The target, ribosomal silencing factor RsfS from Clostridia: MDQKAIALAAAKALDAKRGKDIVVLKVDEMTVITDYMVIATGRSVPQVKALAENVEEELAKLDLFARRREGVNEGHWCILDYGDVMVHIFHEQDREYYQLERLWSNGTNEVEFESDGNETSAEE

The starting design, an 89-residue minibinder: SMREAVDRLLSRLVDEMLRRLRRYVRRSPDRERAERIAEEIERRIFRSAERIREFAASRPMTPDPVEIIRAHLRLFAFMFDSALDRARE

Predicted complex (target, then binder):
């Protein structure tokens, strides 16, 4: 499974649990030691933890396991290390505070990600 | 100054990363392959360091810009550790 497909699978898992502001960055030709960053926001500490758990659960179905985990118990800036794909899940306040995208986005390296209507009428 | 503090922290981190890359190459059974891998990682180290330096030079976004930079340096070290571990496989 190539690295882009892994990144998009992680993004889909975040979207399935209503992750907010999901961004996939292709960073392999730019300035980072990984190839893709997947960045999402949870609205609460418990949701950040639940988002991380769902990424791990969905990727495990593909025989993919995080090499390392950081910050999952705290629920402010979670990192799941899938090698050439790094998944970042922030609490809302921490997303704004650290500005990870500002460091690693150049305006041309965002990978298109199609949400399954995560922000459309949830009442439908 | 903030810039000088960031330059020192970043330089120390990069120097340690480069020492670890040289050790990886010296201990590799396939030195040519290890040299190619280490060269690519080294290029990414310098690109990442340049972006972190540029990020730090911009106006502060919060009352604690040193803590923000330290957090990004921890991520930088985290990504390097991952890349080096994968290179050893």
């Amino acid at each position: 499974m190539d690295q882009k497909a892994i990144a998009l699978a992680a993004a889909k898992a975040l979207d399935a649990k209503r992750g907010k502001d999901i961004v996939v960055l292709k960073v392999d030709e730019m300035t980072v030691i990984t190839d893709y960053m997947v960045i999402a926001t949870g609205r609460s500490v418990p949701q950040v933890k639940a988002l991380a758990e769902n990424v791990e659960e969905e990727l495990a179905k593909l025989d993919l396991f995080a090499r390392r985990r950081e910050g999952v118990n705290e629920g402010h800036w979670c990192i799941l290390d899938y090698g050439d794909v790094m998944v970042h899940i922030f609490h809302e306040q921490d997303r704004e505070y650290y500005q990870l995208e500002r460091l690693w986005s150049n305006g041309t390296n965002e990978v298109e990600f199609e949400s399954d209507g995560n922000e459309t009428s949830a009442e439908e | 100054s903030m810039r000088e503090a960031v330059d020192r922290l970043l330089s120390r981190l990069v120097d340690e990363m480069l020492r670890r890359l040289r050790r990886y190459v010296r201990r590799s059974p396939d030195r040519e392959r290890a040299e190619r891998i280490a060269e690519e990682i080294e290029r990414r180290i310098f690109r990442s360091a340049e972006r972190i330096r540029e990020f730090a030079a911009s106006r502060p976004m919060t009352p604690d810009p040193v803590e923000i930079i330290r957090a990004h340096l921890r991520l930088f070290a985290f990504m390097f550790d991952s890349a080096l571990d994968r290179a050893r496989e």

The site on RsfS combined a hydrophobic surface, including Val32, Ile33, Trp77, Leu103 and Trp104, with charged residues such as Asp35, Arg68 and Glu70. The binder met it with its second and third helices. All structures, and every verdict on whether a change helped, hurt or preserved binding, were computed rather than measured.

## Mutant 1: I41H

I41H likely made the design a far looser binder than the start. Neither isoleucine nor histidine at this helix 2 position kept in touch with the target. Elsewhere, binder Phe78 lost its backbone hydrogen bond to target Arg68, but the contacts do not readily explain so large a drop.

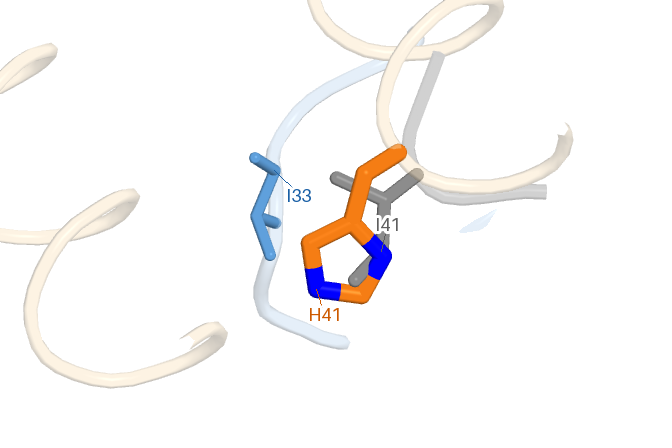
I41H near target Ile33, with the old side chain gray, the new one orange and the target's residues blue. Each close-up shows one of several predicted models, with close polar atoms joined by dashes; only those that persist from model to model count as bonds in the text.

## Mutant 2: D81P/E89L

With D81P/E89L, predicted affinity fell sharply, and the binder could not be placed reliably. Its Asp81 in helix 3 and terminal Glu89 had formed salt bridges with target Arg68 and Arg67, respectively. Both charges were removed, and proline may also have disrupted the helix.

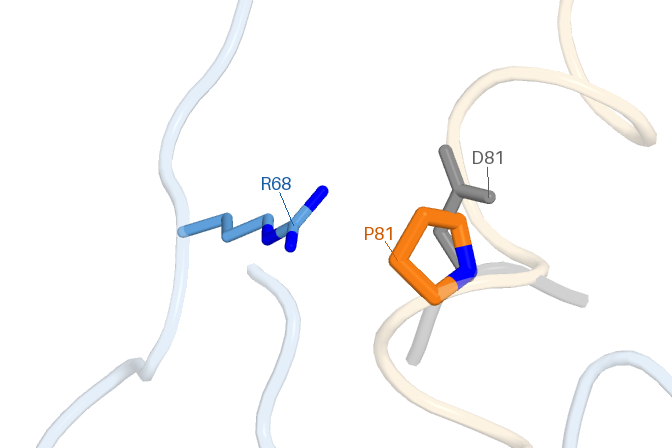
D81P beside target Arg68.

## Mutant 3: A71V

A71V made predicted binding much weaker. In helix 3, alanine had rested against target Tyr98, and valine reached Trp77 as well. The added contact does not explain the loss, though valine's branched shape generally suits helices poorly.

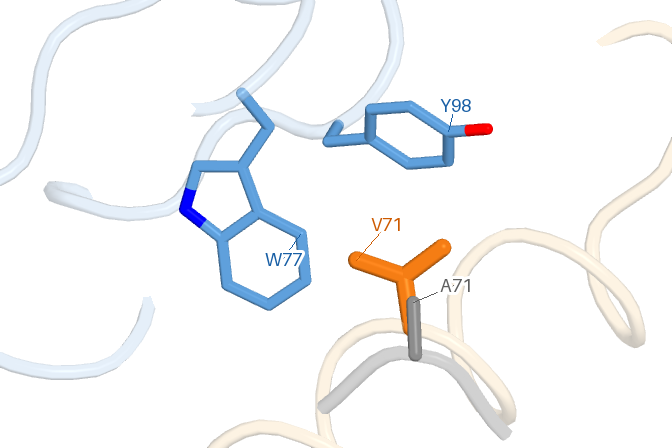
A71V with target Trp77 and Tyr98.

## Mutant 4: R44H/M61T

R44H/M61T likely gave a looser binder. Arg44 in helix 2 had hydrogen-bonded to the target backbone at Val32 and Thr34 and paired with Asp35, whereas histidine merely lay against Thr31 and Val32. Binder loop position 61 made no lasting contact either way, which suggested that losing arginine mattered more.

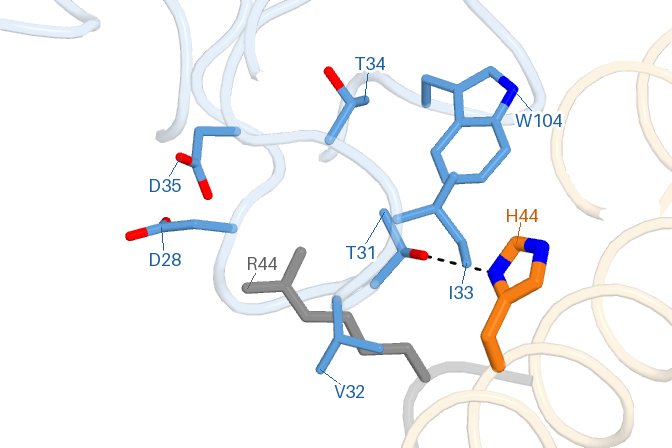
R44H with target Thr31, Val32, Thr34 and Asp35.

## Mutant 5: L75M

With L75M, computed affinity was preserved. Methionine kept this helix 3 position against target Trp77 and His88 and added Ile79, apparently serving as a comparable hydrophobic filler. The change was not carried forward.

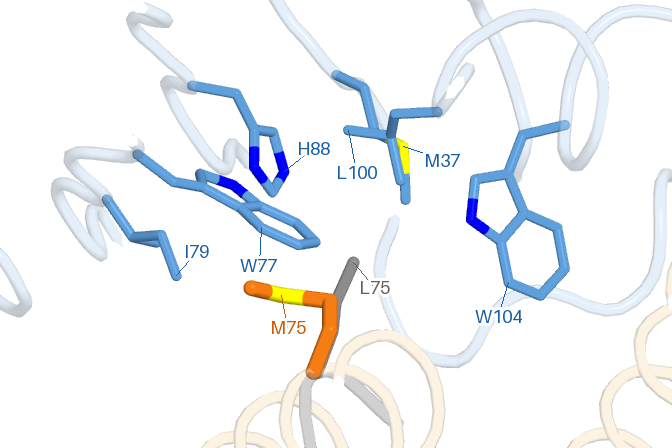
L75M among target Trp77, Ile79 and His88.

## Mutant 6: R51D/R86N

R51D/R86N made modelled binding far weaker and left the complex's arrangement uncertain. Arg51 in helix 2 had hydrogen-bonded to the target backbone at Leu103 and Ser105, while Arg86 in helix 3 had paired with target Asp84. The shorter replacements probably could not supply these interactions, though their effects were not separated.

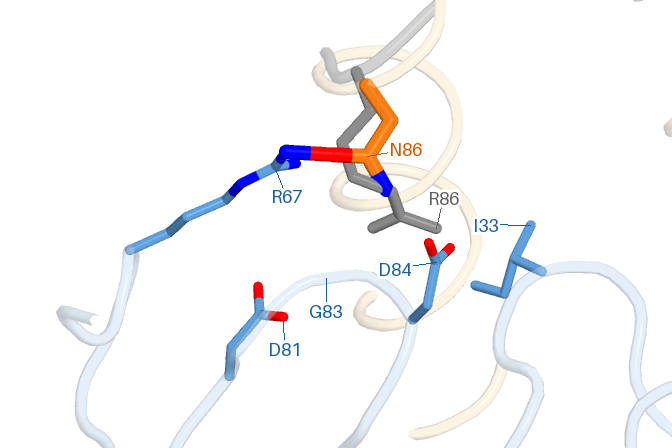
R86N near target Arg67, Gly83 and Asp84.

## Mutant 7: A71L/L75W

A71L/L75W likely produced a much looser binder, with no dependable bound structure. The original residues, a turn apart on helix 3, had sat against target Tyr98, Trp77 and His88. Enlarging both may have overcrowded this aromatic patch.

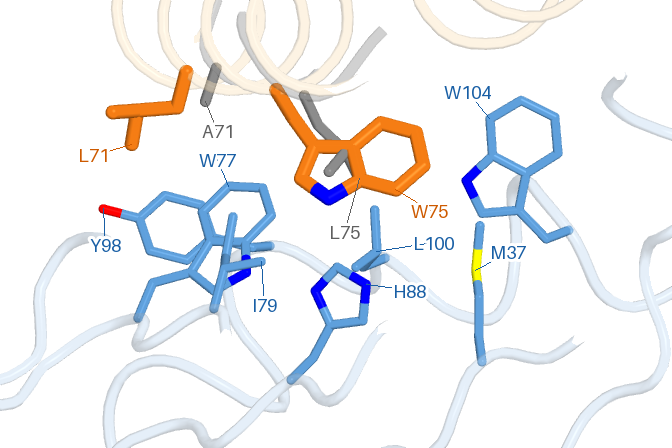
A71L/L75W with target Trp77, His88 and Tyr98.

## Mutant 8: R44H

With R44H alone, predicted affinity dropped. Histidine hydrogen-bonded to target Thr31 but gave up the Asp35 salt bridge and the backbone bonds to Val32 and Thr34. This target loop seems to favor arginine's reach and positive charge.

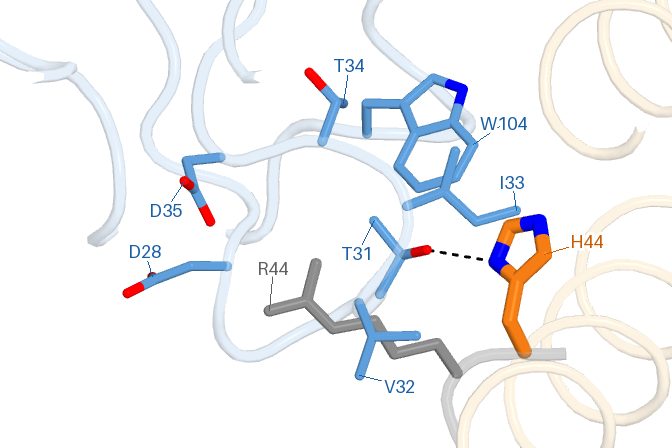
R44H beside target Thr31, Ile33 and Asp35.

## Mutant 9: H72W

H72W made computed binding much weaker. Tryptophan at this helix 3 position kept the hydrogen bond to target Tyr98's backbone and the contact with Leu103, but lost Leu100. The larger ring may have fitted poorly, as the binder's Asp81 also lost its salt bridge to target Arg68.

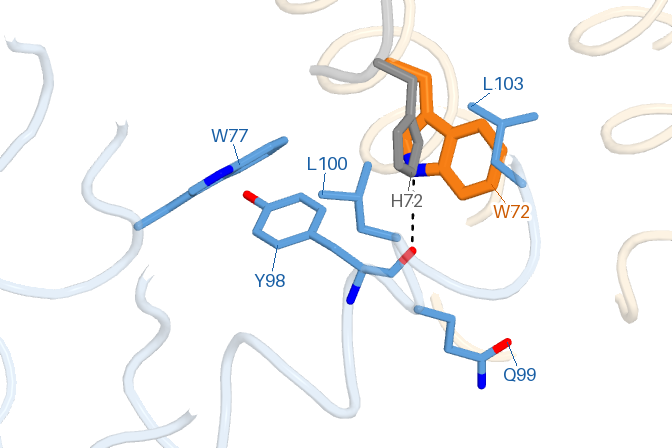
H72W with target Tyr98, Leu100 and Leu103.

## Mutant 10: H72L/S82Y

H72L/S82Y likely made the binder far looser, and no trustworthy placement emerged. In helix 3, leucine could not reproduce His72's side-chain hydrogen bond, and tyrosine replaced a small serine that had bonded to target Asp81. Lost bonding, added bulk or both could have been responsible.

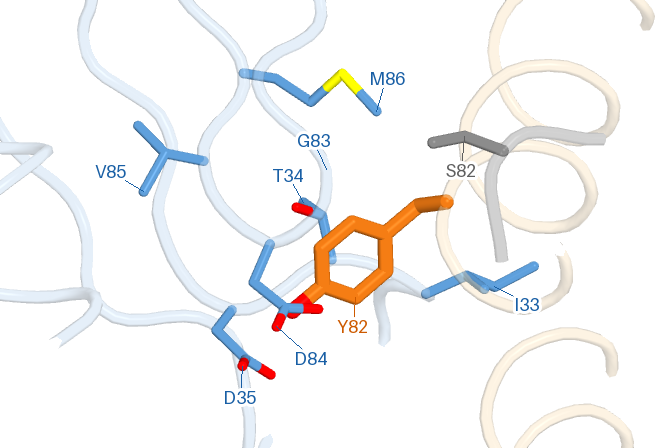
S82Y laid onto the earlier design's pose, near target Gly83, Asp84 and Met86.

## Mutant 11: S82R

With S82R, expected affinity fell steeply. Arginine formed a salt bridge with target Asp81 but came close to the positive Arg67, and binder Arg44 lost its pairing with target Asp35. Together with the tyrosine mutant, this suggested little room for bulk here, perhaps compounded by repulsion.

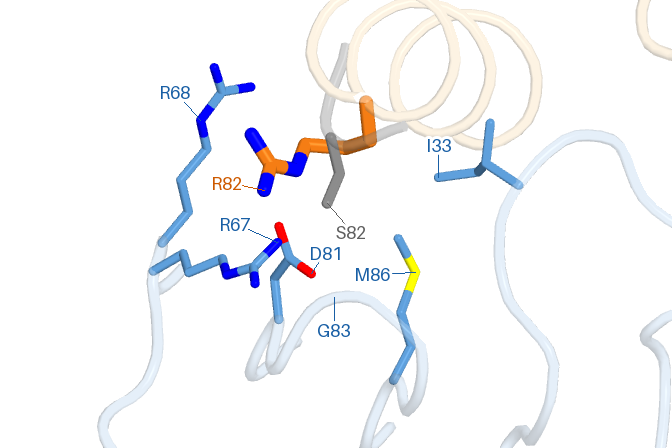
S82R with target Arg67 and Asp81.

## Mutant 12: A71R/F76L

A71R/F76L made predicted binding stronger, and this mutant replaced the start as the running best. Binder Arg71 lay against target Trp77 and Tyr98, as valine had, but also formed a salt bridge with Glu70. Further along helix 3, Leu76 retained phenylalanine's contact with target Ile33. The new charge pair is a plausible source of the gain, although neither change was tested alone.

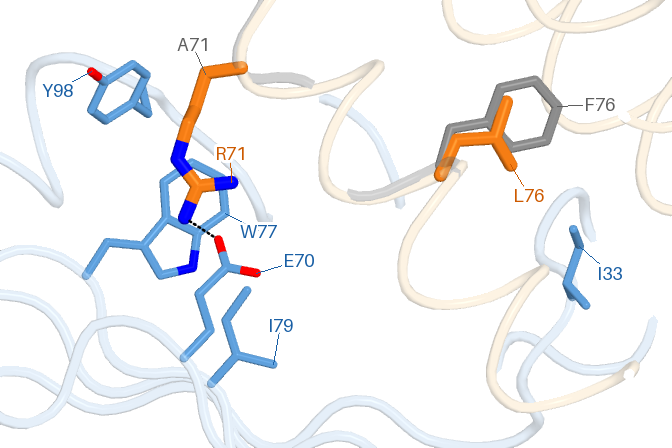
A71R/F76L with target Ile33, Glu70, Trp77 and Tyr98.

## Mutant 13: F78R

F78R likely made the binder looser than the new running best. Phe78 in helix 3 had nestled against target Arg68, Ile79, Asp81 and Met86, with its backbone hydrogen-bonded to Arg68. Arginine exchanged all this for a salt bridge with target Glu70, apparently too little compensation in this design.

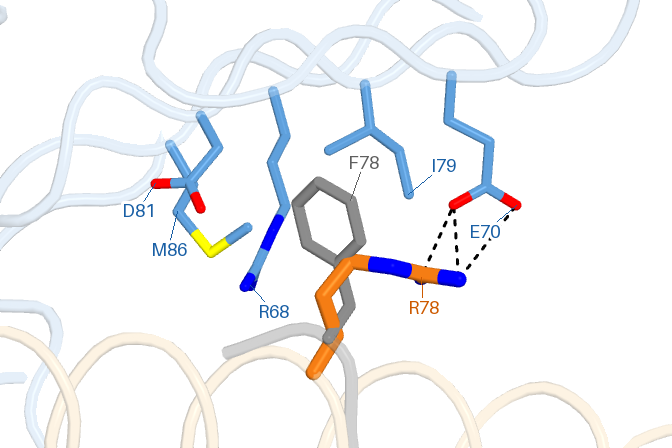
F78R with target Arg68, Glu70, Ile79 and Met86.

## Mutant 14: M79G

With M79G, predicted affinity climbed greatly, and the change joined A71R/F76L in the running best. Methionine in helix 3 had pressed against target Val32, Ile33, Thr34, Met37 and Met86, whereas glycine only grazed Val32, Ile33 and Met86.

Helix 2's contacts shifted too: Arg44 bonded to the backbone of target Thr31 instead of Val32, binder Ile45 reached target Val32, and binder Arg47 moved from target Thr31 to Met30. Removing the side chain may have let this target loop settle more comfortably, outweighing glycine's usual cost in a helix.

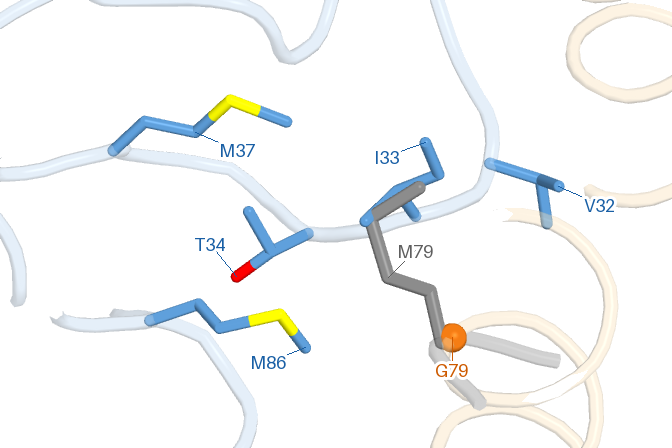
M79G with target Val32, Ile33, Thr34, Met37 and Met86.

## Mutant 15: F78R

F78R, now alongside Gly79, made modelled binding essentially no different and was not kept. Arginine again paired with target Glu70, but this time also stayed against Arg68 despite their like charges. That retained packing may explain why a previously costly change was tolerated.

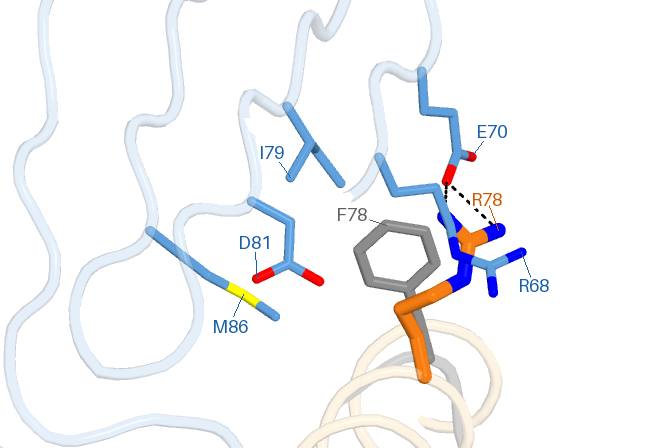
F78R near target Arg68 and Glu70.

## Mutant 16: R51S

R51S likely left the binder neither tighter nor looser, and was set aside. Serine still touched target Trp104 but lost Met30 and the backbone hydrogen bonds to Leu103 and Ser105. Those bonds appeared dispensable here, so the earlier R51D/R86N loss may have reflected the negative charge or the partner change.

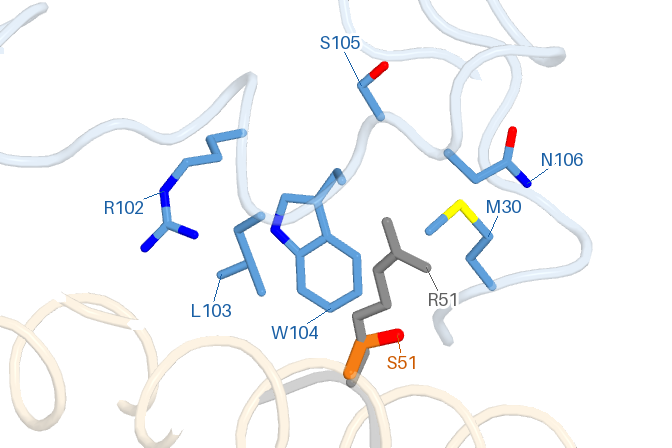
R51S with target Met30, Leu103, Trp104 and Ser105.

## Mutant 17: D7E

With D7E, computed affinity held steady, and the running best was unchanged. This helix 1 position kept its charge and had no persistent target contact before or after.

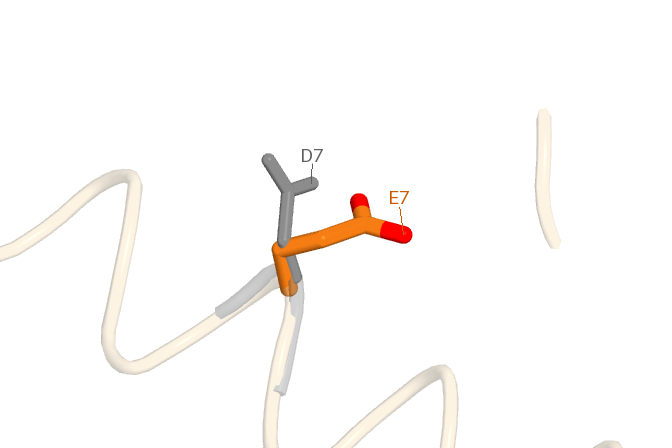
D7E, with no target residue close enough to draw.

## Mutant 18: R44I/L75A

R44I/L75A made predicted binding far weaker, leaving no well-defined complex. Binder Arg44 had bonded to the backbone of target Asp28, Thr31 and Thr34 and paired with Asp35, which isoleucine's side chain cannot do. Alanine probably also left a gap where binder Leu75 had met target Ile33, Trp77 and His88. Each change's share is unknown.

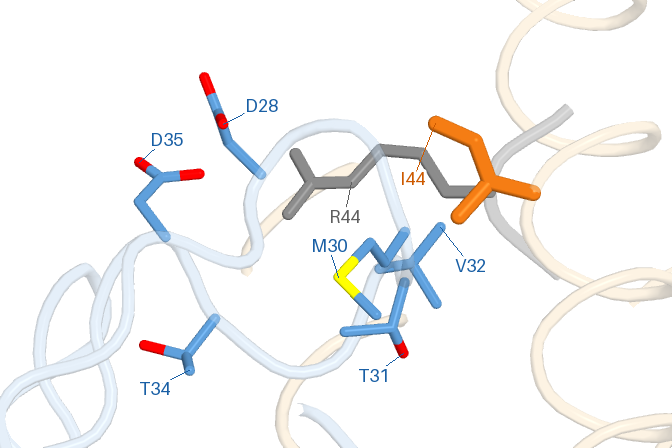
R44I with target Asp28, Thr31, Thr34 and Asp35.

## Mutant 19: R47A

R47A likely gave a binder about as tight as the running best, and was not adopted. Alanine in helix 2 still touched target Met30 but lost arginine's hydrogen bond to the Glu29 backbone, suggesting that this bond contributed little.

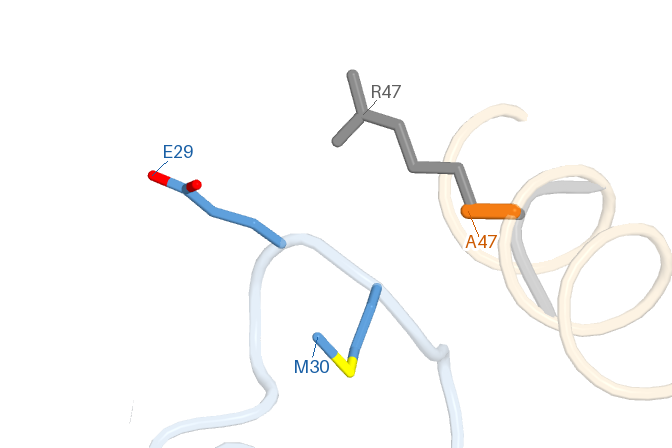
R47A beside target Glu29 and Met30.

## The resulting design

The best design overall carried A71R/F76L/M79G and was predicted to bind far more strongly than the start, with a confidently modelled interface.

Its sequence: SMREAVDRLLSRLVDEMLRRLRRYVRRSPDRERAERIAEEIERRIFRSAERIREFAASRPMTPDPVEIIRRHLRLLAFGFDSALDRARE

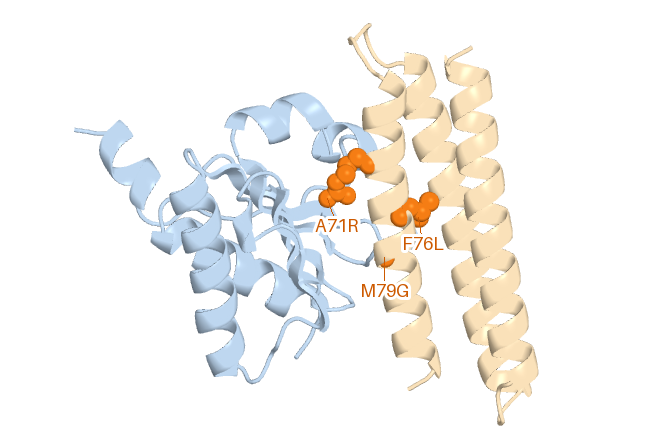
The whole final complex, with the target pale blue, the binder pale orange and the side chains that differ from the start as orange spheres.

## What RsfS wants from a binder

On helix 2, the predictions favored arginine at position 44, bonding to the target's loop backbone and Asp35. The binder's arginines at 47 and 51 mattered less, as each could give way to a small neutral residue.

On helix 3, they favored arginine at 71, reaching past target Trp77 and Tyr98 to Glu70, together with leucine at 76 against target Ile33. The largest predicted gain came from glycine in place of methionine at 79, facing the target loop. The remaining preferences were histidine at 72, leucine or methionine at 75, and a small hydrogen-bonding serine at 82. Phenylalanine suited position 78, where arginine matched it only once Gly79 was present.

The predictions argued against histidine at binder positions 41 or 44, valine at 71, tryptophan at 72 and large side chains at 82. They also disfavored paired changes that enlarged 71 and 75 or stripped away salt bridges, including the pair that put proline in helix 3. Extra contact alone was a poor guide: in these models, RsfS seemed to favor well-placed charges and room for its loop.